# A nanobody against transcription initiation factor IIE alpha

The target is the alpha subunit of transcription initiation factor IIE from Halostagnicola, possibly a single domain of it.

Target sequence: MSTASHDRAVPEQAFSGVSELESSKAKLVYLALLVTEEATTTELQRMLDLPKLTLLPILTSLVHQDLAQCTEDGYACQ

Starting nanobody, numbered sequentially along the chain: QVQLQESGGGLVQAGGSLRLSCAASGNTSSIKAMGWYRQAPGKEREFVAAIDNSGITLYADSVKGRFTISRDNAKNTVYLQMNSLKPEDTAVYYCASNISRYWGQGTQVTVSS

Backbone model:
């Protein structure tokens, strides 16, 4: 049984449009933290209608910039 | 510190419109975001809308498409345009700066059927 397809990769392309979208979404995530003061990842996903794969890198970046901090249950604004 | 003053509340029939204003004064350079919350009798305060310094907006699902938040940076004033009002929008509306740090006194909105 041969099941692996090692040639299915489609070239990924990085574009400035993706970078701009991430910046706008970062502002949106930050505003949501200001509104809630502290929220779980699930609450932020529901509020913002964003998938976890999009949301988590943004939250990590906000923490790195000292605009947010991790809490036991989620993230809080600094 | 920041002082917030709401205005524009009142009595309106269902389907009608109101425009709330919130003027900020004091240390307004510290403001990163402004927004609106509301509290109906016997219920917990709930988020309505917010706007940040760059103009990014966020709305509660219950008001999307009916309410519009906007900002006049020159006047340090935020507006809430409320259209297609329903009786369930009846509440005291509070303006907030940096969302939960500074609060206004509230303005009553009553929507009659």

All structures and effects described here are computed predictions, and none comes from an experiment.

## The CDR3 and CDR2 contacts

Replacing I with Q at position 99, in the nanobody's CDR3, is predicted to impair binding. I99 rests against target L34 and V35, whereas the variant cannot be placed reliably on the target. A polar amide may be a poor partner for these aliphatic side chains.

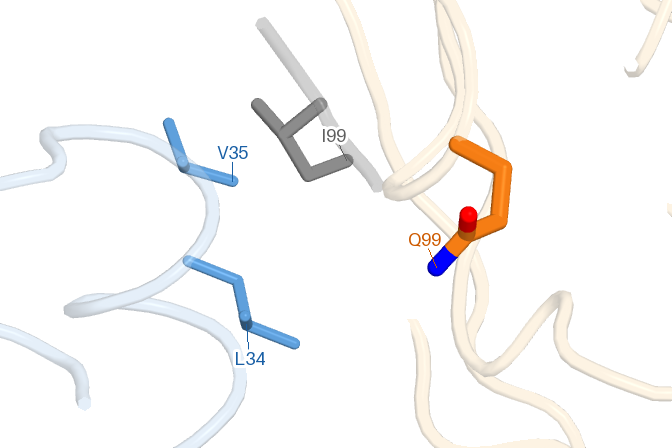
I to Q at position 99 is overlaid on the parent pose near target L34 and V35, with the old side chain gray, the new one orange and target residues blue. Each close-up shows one of several predicted models, with close polar atoms joined by dashes; the text goes by what most predictions agree on, which may be fewer bonds.

With L to F at position 58, in CDR2, predicted binding is reduced. L58 lies against L31 and A32 on a target helix, and the model finds no dependable arrangement with F58. Both residues are hydrophobic, so the difficulty is probably the size or shape of the ring.

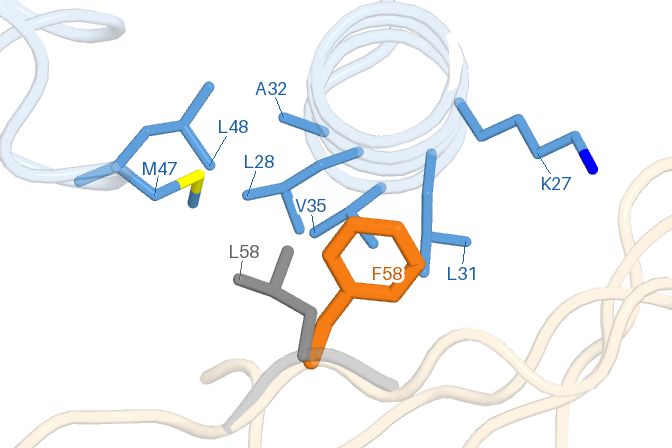
L to F at position 58 is overlaid on the parent pose near target L28, L31 and A32.

Combining S to H at position 54 with T to I at position 57 gives a predicted loss. In CDR2, S54 only grazes target K27, and T57 brushes target L28 and L31. The variant's placement is uncertain, and such light contacts do not reveal which replacement is responsible.

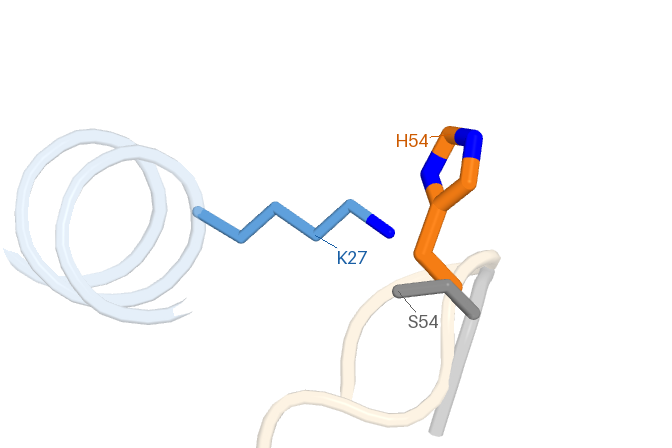
S to H at position 54 is overlaid on the parent pose beside target K27.

I to F at position 99 makes a poorer predicted binder. No well-defined contact succeeds that of isoleucine with target L34 and V35. Since glutamine also fares poorly, hydrophobicity alone seems insufficient here, and room may be limited.

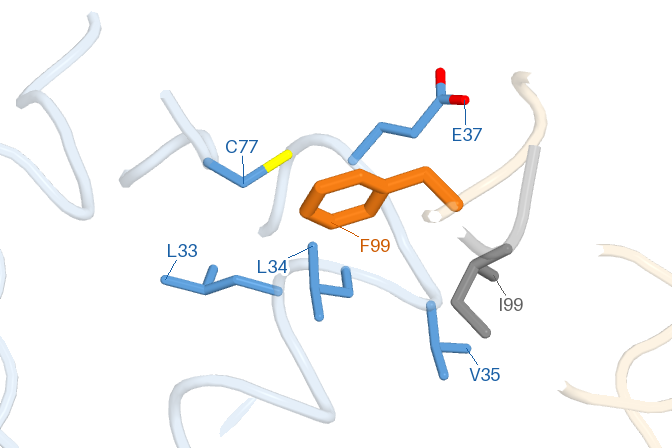
I to F at position 99 is overlaid on the parent pose near target L34, V35 and E37.

For T to S at position 57 together with L to Y at position 58, the predicted effect is negative. The complex becomes uncertain. T57 has little contact to lose, so the likelier cause is another ring where L58 meets target L31 and A32.

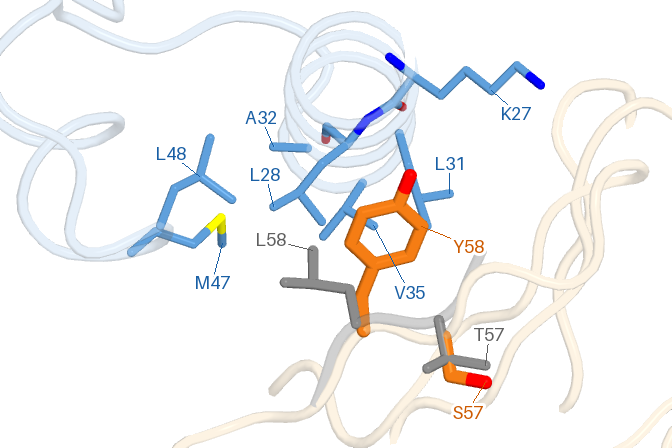
T to S at position 57 and L to Y at position 58 are overlaid on the parent pose near target L28, L31 and A32.

The variant with L to I at position 58 and S to A at position 100 is predicted to impair binding. Isoleucine moves the branch point of the side chain facing target L31 and A32, while alanine removes a CDR3 hydroxyl at the fringe of target E37. Either could explain why no convincing complex emerges.

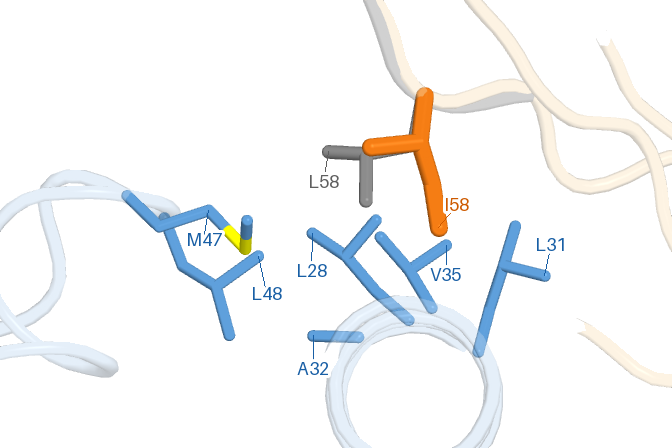
L to I at position 58 is overlaid on the parent pose near target L31 and A32.

Predicted binding is reduced by I to T at position 56 paired with L to F at position 58. I56, in CDR2, leans on target K27 and L28, and threonine offers them less nonpolar surface. The binding mode is unresolved, but F58 does that alone, so the effect of T56 is unknown.

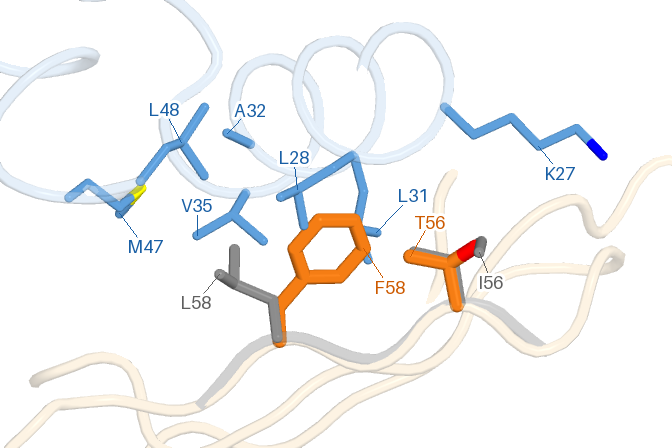
I to T at position 56 and L to F at position 58 are overlaid on the parent pose near target K27, L28, L31 and A32.

I to G at position 56 with L to S at position 58 brings a predicted loss. Together they strip away the aliphatic side chains covering target K27, L28, L31 and A32, which plausibly accounts for the lack of a settled complex.

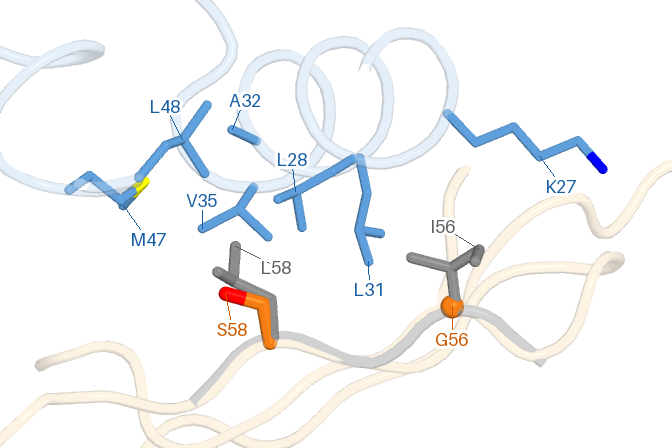
I to G at position 56 and L to S at position 58 are overlaid on the parent pose near target K27, L28, L31 and A32.

## CDR1 and CDR3

K to R at position 32 combined with I to G at position 99 is predicted to improve binding greatly. In CDR1, R32 skims target Y30 just as lysine does, while G99 has only faint contact with target L34 and V35, less than isoleucine. The contacts at these positions do not explain the gain. Glycine may relieve crowding or let CDR3 bend more favorably, but neither replacement is tested alone. This variant becomes the parent sequence.

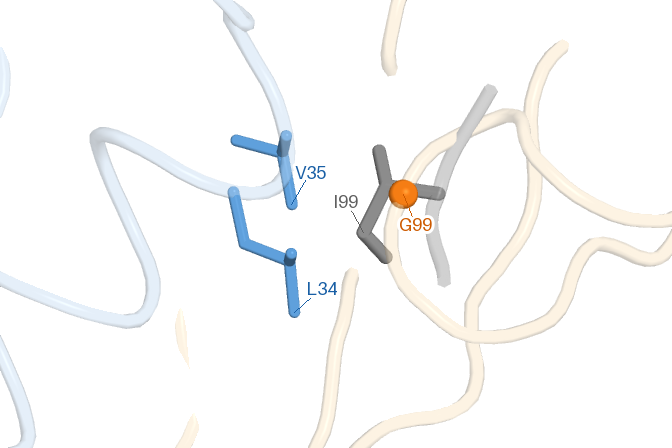
I to G at position 99 is shown beside target L34 and V35.

After I to M at position 31, predicted binding is essentially unchanged. Neither side chain at this CDR1 position contacts the target consistently, which fits the indifference. The parent sequence keeps I31.

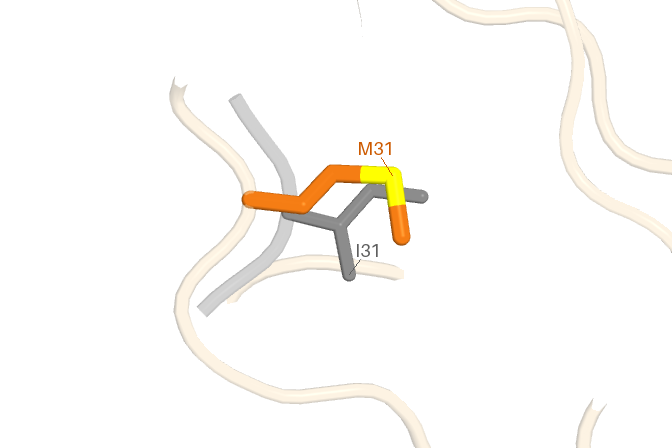
I to M at position 31 is shown with no target residue near enough to draw.

## Around target K27 and L31

S to L at position 54 causes a large predicted loss. In the current parent sequence S54 sits against target K27, but the leucine variant has no reliable placement. Together with the earlier histidine variant, this suggests that a small polar residue suits the space beside the lysine.

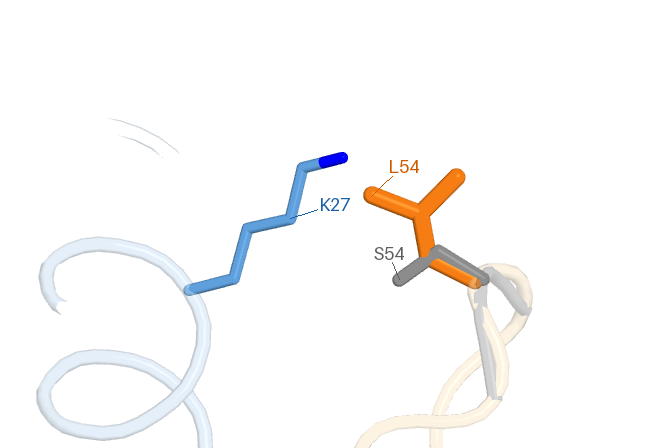
S to L at position 54 is overlaid on the parent pose beside target K27.

The variant carrying D to A at position 52 and L to W at position 58 is a much poorer predicted binder. D52, in CDR2, lies at the edge of target K27 and L31, and L58 now nestles among target L28, L31, A32 and M47. The variant's binding mode is doubtful. Tryptophan may overfill that hydrophobic site, and alanine may forfeit an attraction to the lysine.

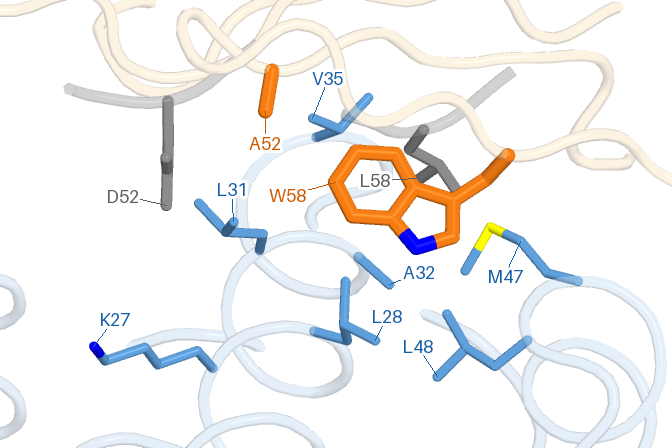
D to A at position 52 and L to W at position 58 are shown near target K27, L28, L31, A32 and M47.

A to F at position 33, in CDR1, is predicted to impair binding severely. A33 makes only glancing contact with target L31 and L34, and F33 yields no trustworthy complex. A light contact need not mean spare room, and the ring probably crowds the helix.

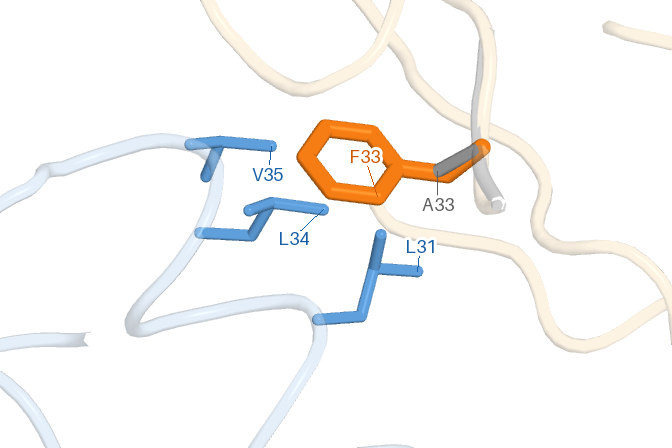
A to F at position 33 is overlaid on the parent pose near target L31, L34 and V35.

With D to F at position 52 and G to L at position 99, the predicted effect is strongly negative. The variant cannot be positioned with confidence. It removes the carboxylate near target K27 and restores bulk beside target L34 and V35. Both changes echo earlier losses, so neither can be singled out.

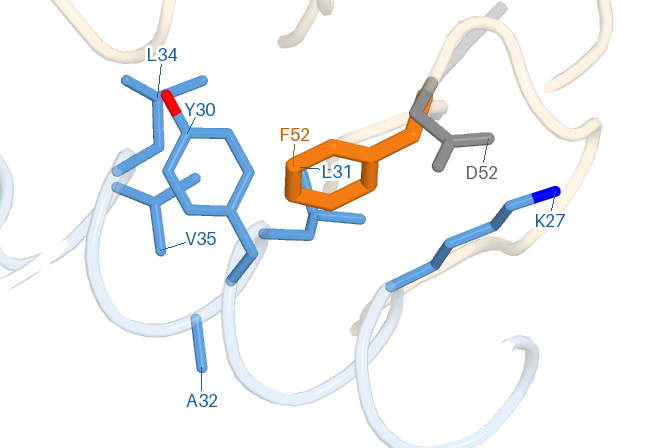
D to F at position 52 is overlaid on the parent pose near target K27, Y30 and L31.

A to I at position 50 with T to W at position 57 leaves predicted binding about the same. In CDR2, I50 keeps alanine's contact with target L31 and also reaches target V35, while W57 remains peripheral to target L28 and L31. The nanobody shifts, bringing its D52 and I56 against target L31 and letting its S54 hydrogen-bond to target K27. However, framework Y37 loses its hydrogen bond to the backbone of target V35, and binder L58 parts from target M47. These changes appear to cancel, and the parent sequence stays.

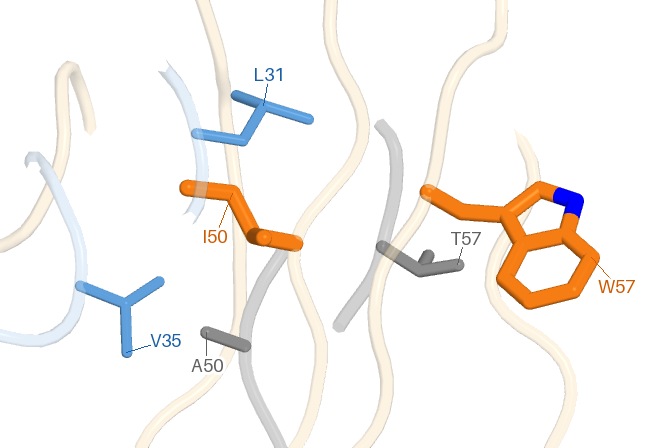
A to I at position 50 and T to W at position 57 are shown with target L31 and V35.

Predicted binding is sharply reduced by I to N at position 56. Isoleucine covers target L28 and K27, whose long stem is nonpolar, whereas asparagine leaves the complex poorly defined. This single replacement suggests that the position needs hydrophobic surface, consistent with the threonine and glycine variants.

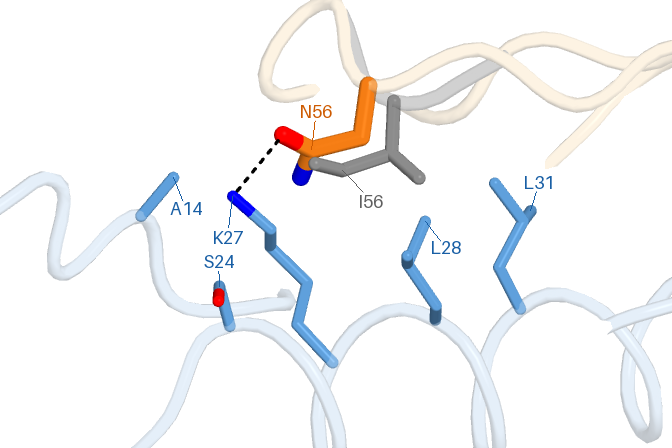
I to N at position 56 is shown near target K27, L28 and L31.

## CDR3 beside target L34 and V35

N to L at position 98 produces a large predicted gain. N98 hardly reaches target L34, but L98 settles against both L34 and V35, a good chemical match. Binder R101 gains hydrogen bonds to the backbone of those same residues, and binder L58 extends to target L48, although binder S100 loses a hydrogen bond to target E37. The leucine seems to seat the whole loop better, and it joins the parent sequence.

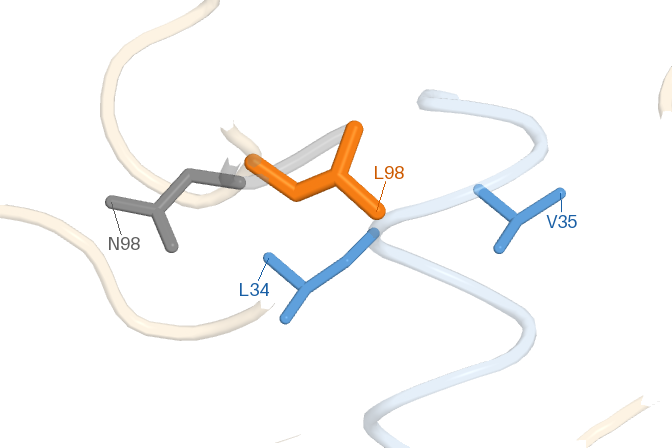
N to L at position 98 is shown against target L34 and V35.

L to G at position 98 together with R to G at position 101 is predicted to impair binding heavily. The pair removes the leucine on target L34 and V35, and the arginine that hydrogen-bonds to their backbone and lies against target E37. No dependable complex remains. Lost contacts and a floppier loop could both contribute.

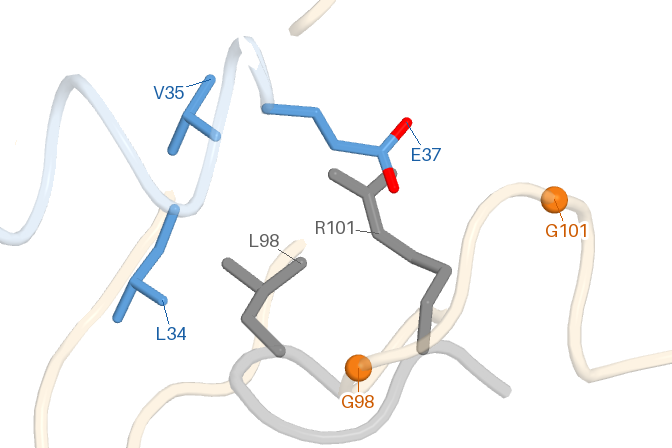
L to G at position 98 and R to G at position 101 are overlaid on the parent pose near target L34, V35 and E37.

## What the target wants

The best design carries K to R at position 32, N to L at position 98 and I to G at position 99. It is a far better predicted binder than the starting nanobody, with a confidently modelled interface.

Final sequence: QVQLQESGGGLVQAGGSLRLSCAASGNTSSIRAMGWYRQAPGKEREFVAAIDNSGITLYADSVKGRFTISRDNAKNTVYLQMNSLKPEDTAVYYCASLGSRYWGQGTQVTVSS

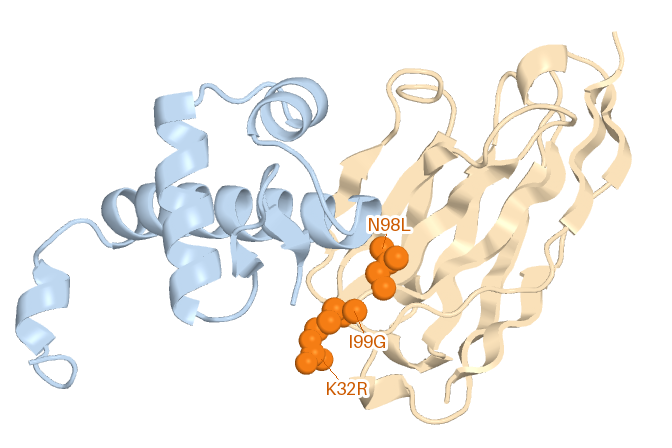
The final complex has the target in pale blue and the binder in pale orange, with side chains that differ from the start as orange spheres.

The predictions favor aliphatic cover for the target's largely hydrophobic helical surface. Binder I56 covers target K27 and L28, and binder A50 meets target L31. Binder L58 fits among target L28, L31, A32, M47 and L48, and every variant that replaces it is a poorer predicted binder. In the framework, F47 contacts target V35 and M47, and Y37 hydrogen-bonds to the backbone of target V35, though neither is varied.

In CDR3, the predictions favor leucine at position 98 against target L34 and V35, with R101 reaching their backbone and lying against target E37. Glycine is favored at position 99, with the caveat that its benefit is seen only alongside R32.

The predictions argue against rings at binder positions 33, 58 and 99, bulk at 54, a polar residue at 56, and removing the side chains at 98 and 101 together. More tentatively, they favor keeping D52. Position 31 accepts methionine, and larger residues at 50 and 57 are tolerated as a pair, without predicted benefit.